A lone aspartate stands out in this site, the only acidic residue on a surface of mostly oily and small polar side chains. It belongs to a nuclear transport factor 2 family protein from Pseudorhodoplanes sp., and the target sequence may be just one domain of that protein.

Target: MTREQMLDAMGAAYAARVSGDVDRILAIFAPDAKFALNAAPPQTSVAVATEGSTGMRAALTQLVNAFEFQKLDVIDSVVEGSKAAIRIRFTVKARATGKIGVTEALDLIEFRDGKIASYTQFLDTAIADRLMMPSSASA

Starting binder, 69 residues: KLSFFLIIFKYLLKAINFLDDDDDEFDEKIDELKKEFKEEIKDFDPEDRKALLKYFKEIVEYVKELKNQ

Folding the sequences together gives this model.
Amino acid sequence: MTREQMLDAMGAAYAARVSGDVDRILAIFAPDAKFALNAAPPQTSVAVATEGSTGMRAALTQLVNAFEFQKLDVIDSVVEGSKAAIRIRFTVKARATGKIGVTEALDLIEFRDGKIASYTQFLDTAIADRLMMPSSASA
Amino acid sequence: KLSFFLIIFKYLLKAINFLDDDDDEFDEKIDELKKEFKEEIKDFDPEDRKALLKYFKEIVEYVKELKNQ
């Protein structure tokens, strides 16, 4: 894949995430893709990872159900070979509390055969927690 | 204490591992998982614990739906 093809594929993935369409999101991933949130060392509980379509669909379904993305901008991108690093800024509503915040994430993506083979998102869990927790103030 | 956000996904993925078990084995493993979950969330404020228990119930319902497909 070229740089332009990789960035176009991620643009489609982000549009699918904003629309909350889990099937469209999954269509961009390889069926055996790795998916991780905050890929921390194995001895900590600060990361979640899954591999394969069942775990990935479960994780994406829960993310879409818990968080509505209302706006998303790509603010930086770096491409090297089949890998991309993309910095996004987005407005997000936690559906259970109705709280809205603005935050950023860094996505590390590797492509294989025109599909996402690996996706790791580093996000601010403190803001995510404040949006989700009934006791917390809005971020 | 672990992120509220990350706890939900941790337990979703643990429960997914039980999809291939028979119904009795599944129910037993879910009961043990709920005990583990309650211990992990014990230090959250009461209203946050209530919200986490609601998410856990929804996770179990979702995994049961997957199991019955």

That aspartate is Asp129, and the binder meets this site mainly with its first and third helices. Every structure and outcome here is a computer prediction, with nothing measured. Each round edits the parent, meaning the best design so far. Edits and position numbers refer to the binder, while three-letter residue names refer to the target unless marked otherwise.

Q: What does Y62L do, replacing a third-helix tyrosine that rests on Ala58?

A: It is predicted to be helpful and enters the parent. Leucine keeps Ala58 and adds Thr61, while position 66 also reaches Ala58. A compact side chain probably sits more easily against this target helix.

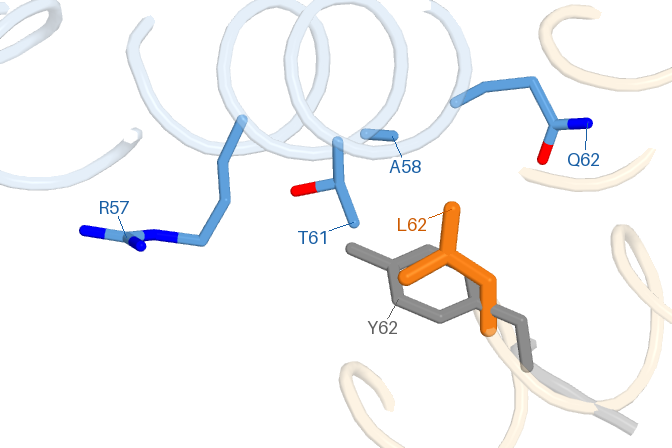
Y62L near Ala58 and Thr61, with the old side chain gray, the new one orange and target residues blue. Dashes in these pictures mark polar contacts in a single prediction; some don't hold up in repeat predictions, and the text doesn't count them.

Q: How about A51Q, at a third-helix alanine touching Pro134?

A: It scores below the parent. Glutamine still touches Pro134, but position 8 loses Met132. The longer, polar side chain may unsettle nearby packing.

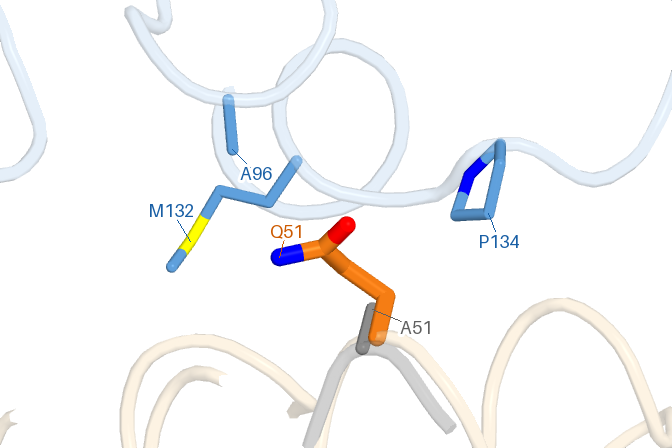
A51Q with Ala96, Met132 and Pro134.

Q: Three first-helix leucines change in L6V/L12F/L13F. Position 6 touches Thr125, 12 touches Ala58 and Gln62, and 13 lies on Val48, Ala49 and Thr50. What follows?

A: The modelled interface deteriorates. Valine trades Thr125 for Thr44. The ring at 12 keeps its partners, while the ring at 13 exchanges Ala49 and Thr50 for Val46 and Ala59. The added bulk may fit poorly, though no edit is isolated.

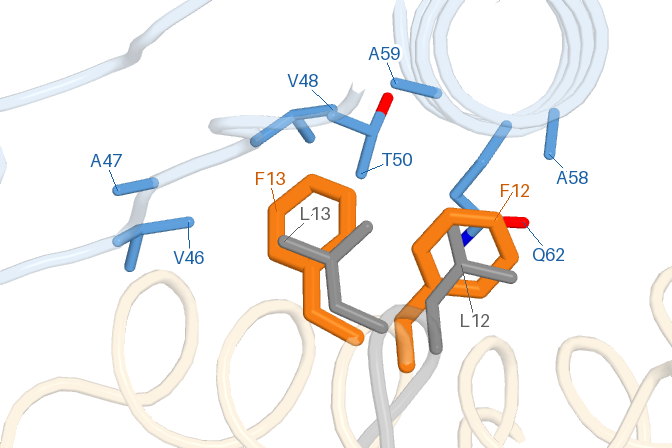
L12F/L13F with Val46, Val48, Thr50, Ala58 and Gln62.

Q: What about S3K/F4V/D48Q? The serine grazes Thr125 and Asp129, the phenylalanine lies on Asp129, Met132 and Met133, and the aspartate touches Met133 and hydrogen-bonds to Ser135.

A: This comes out far behind in the prediction. Valine keeps the same partners and lysine only brushes Asp129. Glutamine loses the Ser135 bonds, which plausibly contributes.

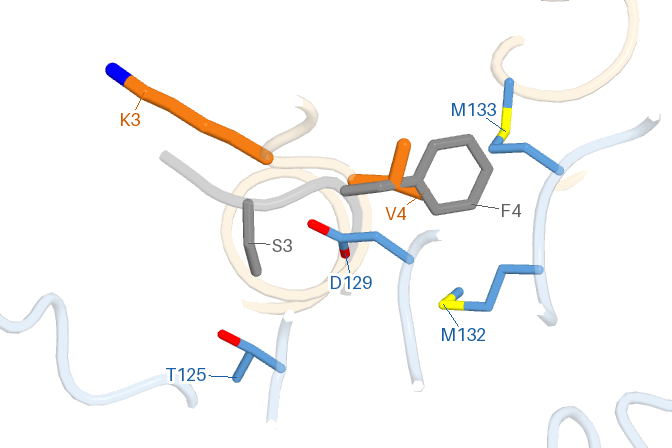
S3K/F4V with Thr125, Asp129, Met132 and Met133.

Q: The phenylalanine at position 5 fills a pocket of Leu37, Leu63, Phe67, Leu123, Ala128 and Met132. How does F5L fare?

A: It is predicted to be harmful. Leucine retains the backbone hydrogen bond to Asp129, but of the pocket it reaches only Met132. It appears too small for the cavity.

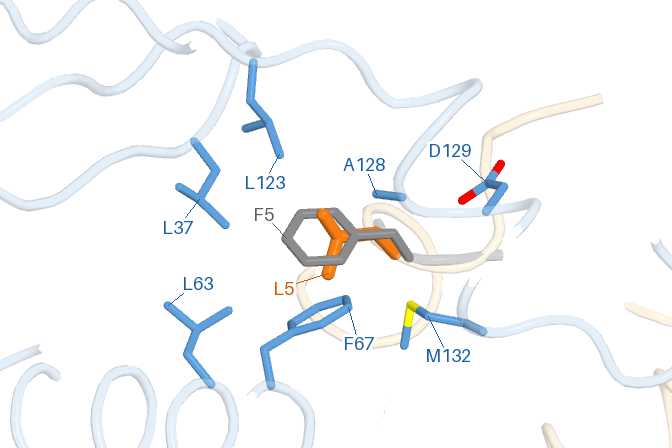
F5L with Leu37, Leu63, Phe67, Leu123 and Met132.

Q: And F4L/F9M/K10R? Position 4 lies on Asp129, Met132 and Met133, position 9 on Leu37, Val48, Ala59, Gln62 and Leu63, and position 10 skims Val48.

A: The modelled interface improves, and all three edits carry forward. Leucine gives up Met132, methionine keeps the old ring's partners, and arginine reaches Ala47. Flexible methionine may suit its hydrophobic groove, but the credit belongs to the set.

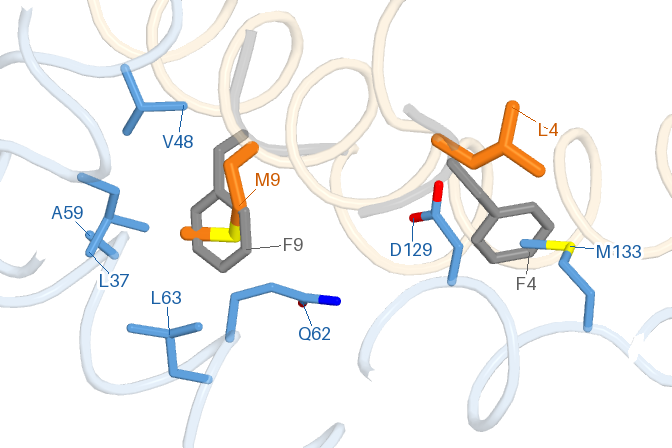
F4L/F9M with Leu37, Val48, Leu63, Asp129 and Met133.

Q: What comes of L4A/L12A/L52F, changing leucines that touch Asp129 and Met133, Ala58 and Gln62, and Met133, respectively?

A: The set is predicted to be tolerated, with no gain, so the parent stays. Positions 4 and 52 keep their partners, and 12 loses Ala58. Position 4 bonds to Asp129 through its backbone, which may explain why alanine suffices.

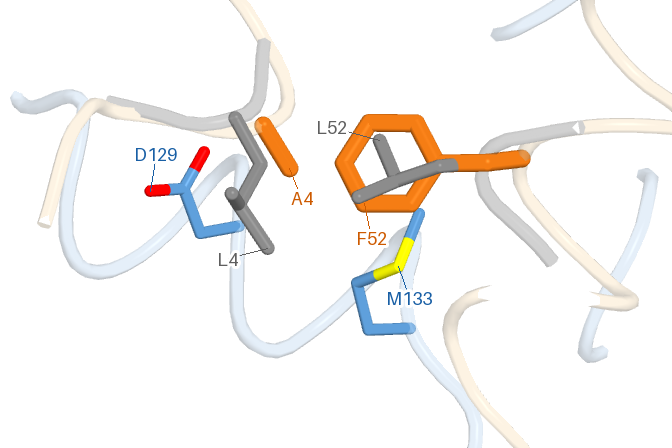
L4A/L52F with Asp129 and Met133.

Q: F5Y/L12E/E58L alters the pocket phenylalanine, the leucine on Ala58 and Gln62, and a glutamate grazing Gln62. What is the result?

A: It scores far below the parent, and the model cannot place the binder reliably. Burying a hydroxyl in an oily pocket could be costly, as could putting a charge against Ala58.

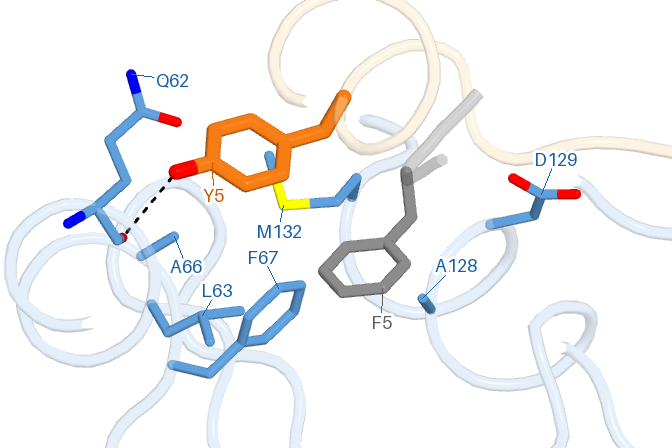
F5Y with Leu63, Phe67, Ala128 and Met132.

Q: What happens with M9F/D48E/I59M? The methionine occupies the groove by Val48 and Leu63, the aspartate touches Met133 and bonds to Ser135, and the isoleucine meets Gln62.

A: The variant comes out behind in the prediction. The restored ring gains Phe35 but loses Gln62, which position 59 now hardly reaches. Glutamate drops the Ser135 bond, as glutamine did, suggesting that aspartate's shorter length matters.

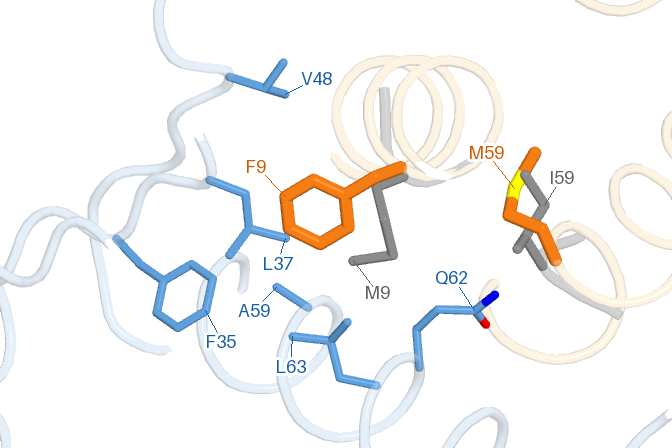
M9F/I59M with Phe35, Leu37, Val48, Gln62 and Leu63.

Q: In R10K/L13I/Y55E, the arginine touches Ala47 and the leucine spans Val48 to Thr50. The tyrosine lies on Ala96, Met132 and Met133, bonding to the Met132 backbone. How does it go?

A: The combination is predicted to be damaging. Lysine leaves Ala47, isoleucine loses Ala49, and glutamate keeps neither the methionine contacts nor the bond. Losing the tyrosine's broad surface is a likely contributor.

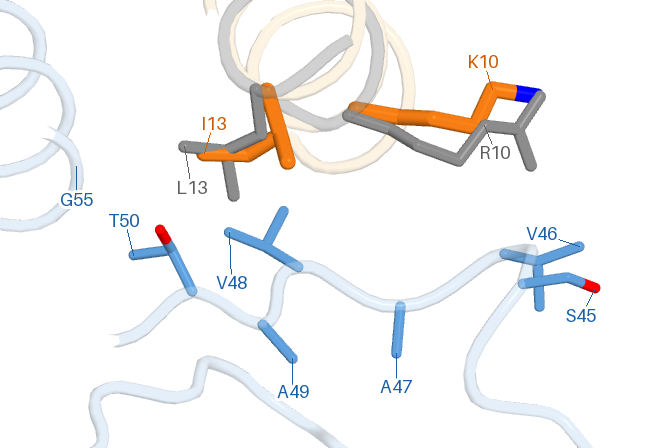
R10K/L13I with Ala47, Val48, Ala49 and Thr50.

Q: What of L19F/E58P/L62P? Positions 19 and 58 skim Thr54 and Gln62, respectively, while 62 rests on Ala58, Thr61 and Gln62.

A: The modelled interface deteriorates sharply. Phenylalanine settles on Thr54, but positions 59 and 62 lose Gln62. Proline cannot donate a backbone hydrogen bond, so the pair probably strains the binder's third helix.

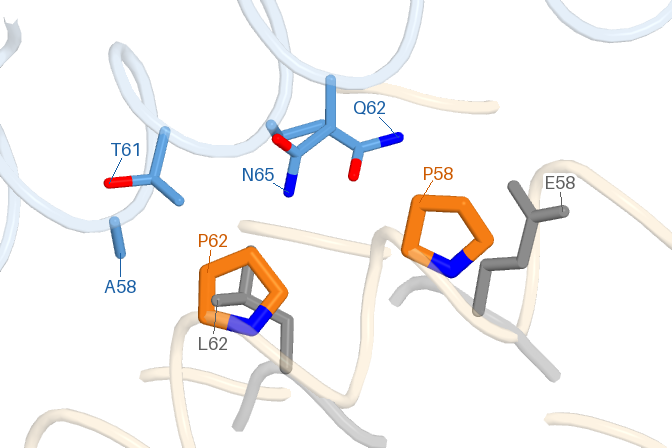
E58P/L62P with Ala58, Thr61, Gln62 and Asn65.

Q: Positions 3 and 4 both hydrogen-bond to Asp129, and 10 touches Ala47. What does S3N/L4H/R10A bring?

A: It scores below the parent. The binder shifts, both bonds vanish, and alanine meets Val46. Position 2 takes up a bond to Asp129, but position 5 loses Leu37, Leu123 and Ala128. The start of the first helix seems to help seat the ring.

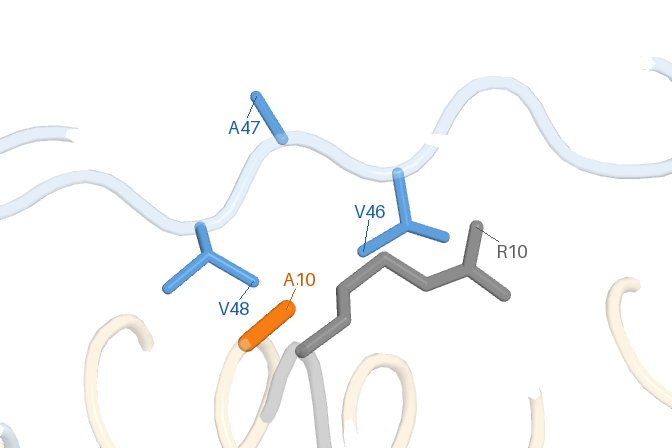
R10A with Val46, Ala47 and Val48.

Q: How does S3K/L62F/L66Y fare, replacing the serine bonded to Asp129 and two leucines on Ala58?

A: It is predicted to be very harmful, and no dependable binding arrangement emerges. Lysine may fail to mimic serine's short hydrogen bond, or the rings may crowd the target helix.

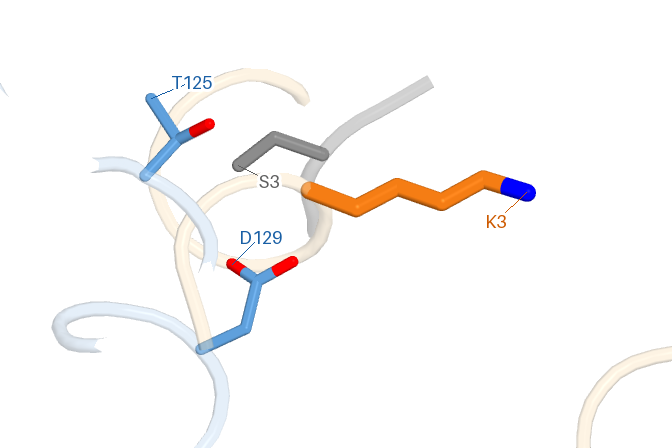
S3K with Thr125 and Asp129, the variant laid onto the parent's pose.

Q: And D48E/L52K/Y55R? All three old residues touch Met133, with the aspartate bonded to Ser135 and the tyrosine to Met132.

A: This falls far behind in the prediction, leaving the binder's placement uncertain. Long, charged side chains are probably poor partners for the methionines.

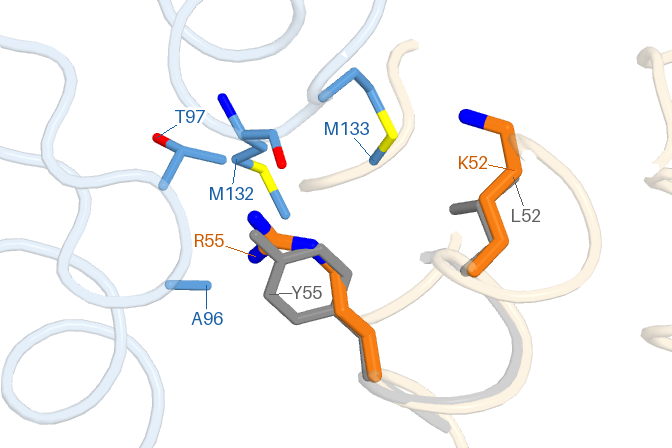
L52K/Y55R with Ala96, Met132 and Met133, the variant laid onto the parent's pose.

Q: F5L/L12M/L62F changes the pocket phenylalanine and two leucines touching Ala58 and Gln62. What is the effect?

A: It is predicted to be severely damaging, with no trustworthy model of the complex. F5L already scored lower alone, and a ring at 62 may compound that.

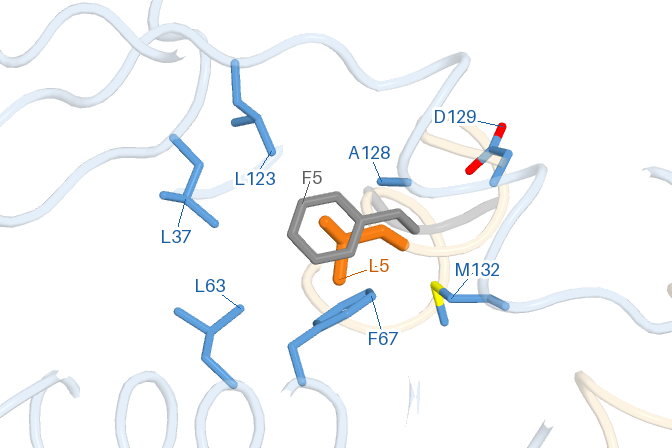
F5L with Leu37, Leu63, Phe67 and Leu123, the variant laid onto the parent's pose.

Q: What about I16V/D22S/D31K, where the isoleucine touches Ala58 and neither aspartate has a lasting target contact?

A: It comes out ahead in the prediction and becomes the parent. Valine lightly brushes Thr54, Gly55 and Ala58, and position 66 gains Arg57. Positions 22 and 31 stay clear of the target, and the contacts do not readily explain the gain.

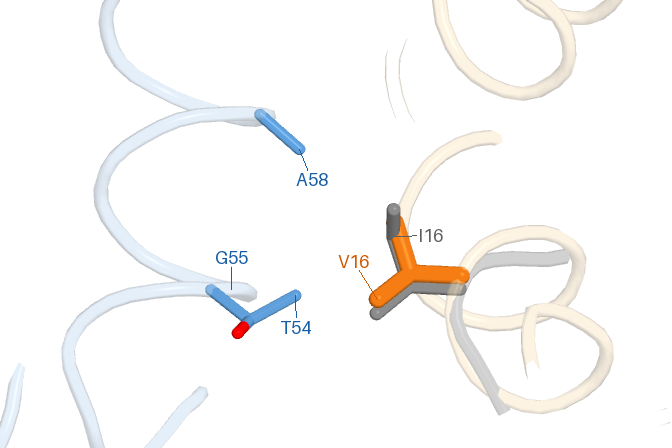
I16V with Thr54, Gly55 and Ala58.

Q: Does anything change with D27E/K34E/L53M, at second- and third-helix positions that make no consistent target contact?

A: The set is predicted to be harmless and scores level with the parent, which is kept. The new side chains also stay off the target, probably explaining the tie.

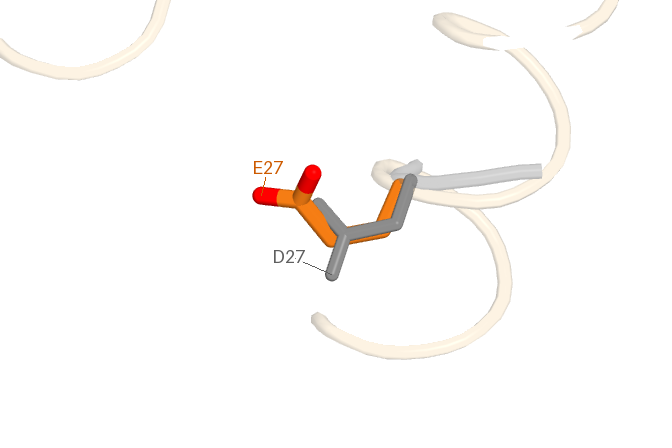
D27E, with no target residue close enough to draw.

Q: How does L6F/M9Q/L12I play out? Position 6 touches Val48 and Thr125, 9 fills the groove, and 12 meets Ala58 and Gln62.

A: It scores far below the parent. Phenylalanine adds Leu37, Asn38, Val46 and Ala47, but glutamine keeps only Val48 and Leu63, and isoleucine loses Gln62. A polar amide probably suits the groove poorly, and extra contacts need not mean a better fit.

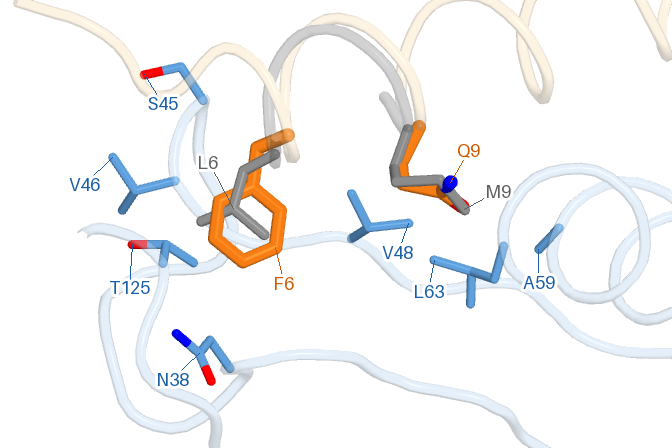
L6F/M9Q with Asn38, Val46, Val48, Leu63 and Thr125.

The best design is the round 16 parent, carrying F4L/F9M/K10R/I16V/D22S/D31K/Y62L. It scores far above the start, and its predicted interface is confident.

Final binder: KLSLFLIIMRYLLKAVNFLDDSDDEFDEKIKELKKEFKEEIKDFDPEDRKALLKYFKEIVELVKELKNQ

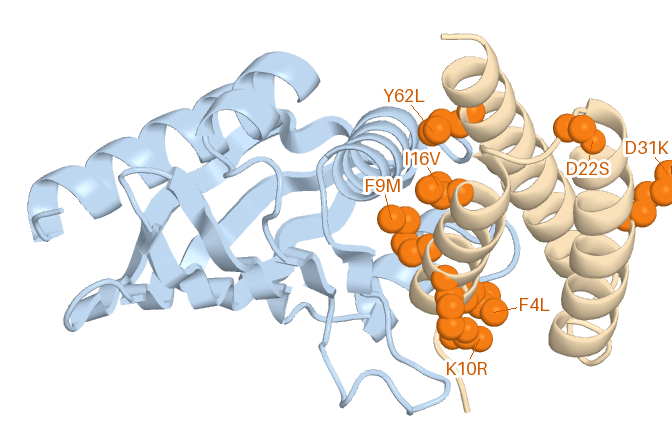
The final complex, with the target pale blue, the binder pale orange and side chains that differ from the start as orange spheres.

The predictions favor a first helix anchored by phenylalanine at position 5 in the hydrophobic pocket, with serine at 3 and the backbone of 4 and 5 bonding to Asp129. Methionine at 9 and leucines at 6 and 13 cover the surface around Val48, while arginine at 10 bonds to the Ser45 backbone. On the third helix, they favor aspartate at 48 for Ser135, tyrosine at 55 against Met132, a small residue at 51 and leucine at 62.

They weigh against shrinking the pocket ring. With less certainty, since these edits came in groups, they also weigh against polar groups in the pocket or groove, added charges beside the methionines, extra rings against Ala58, and prolines within the third helix.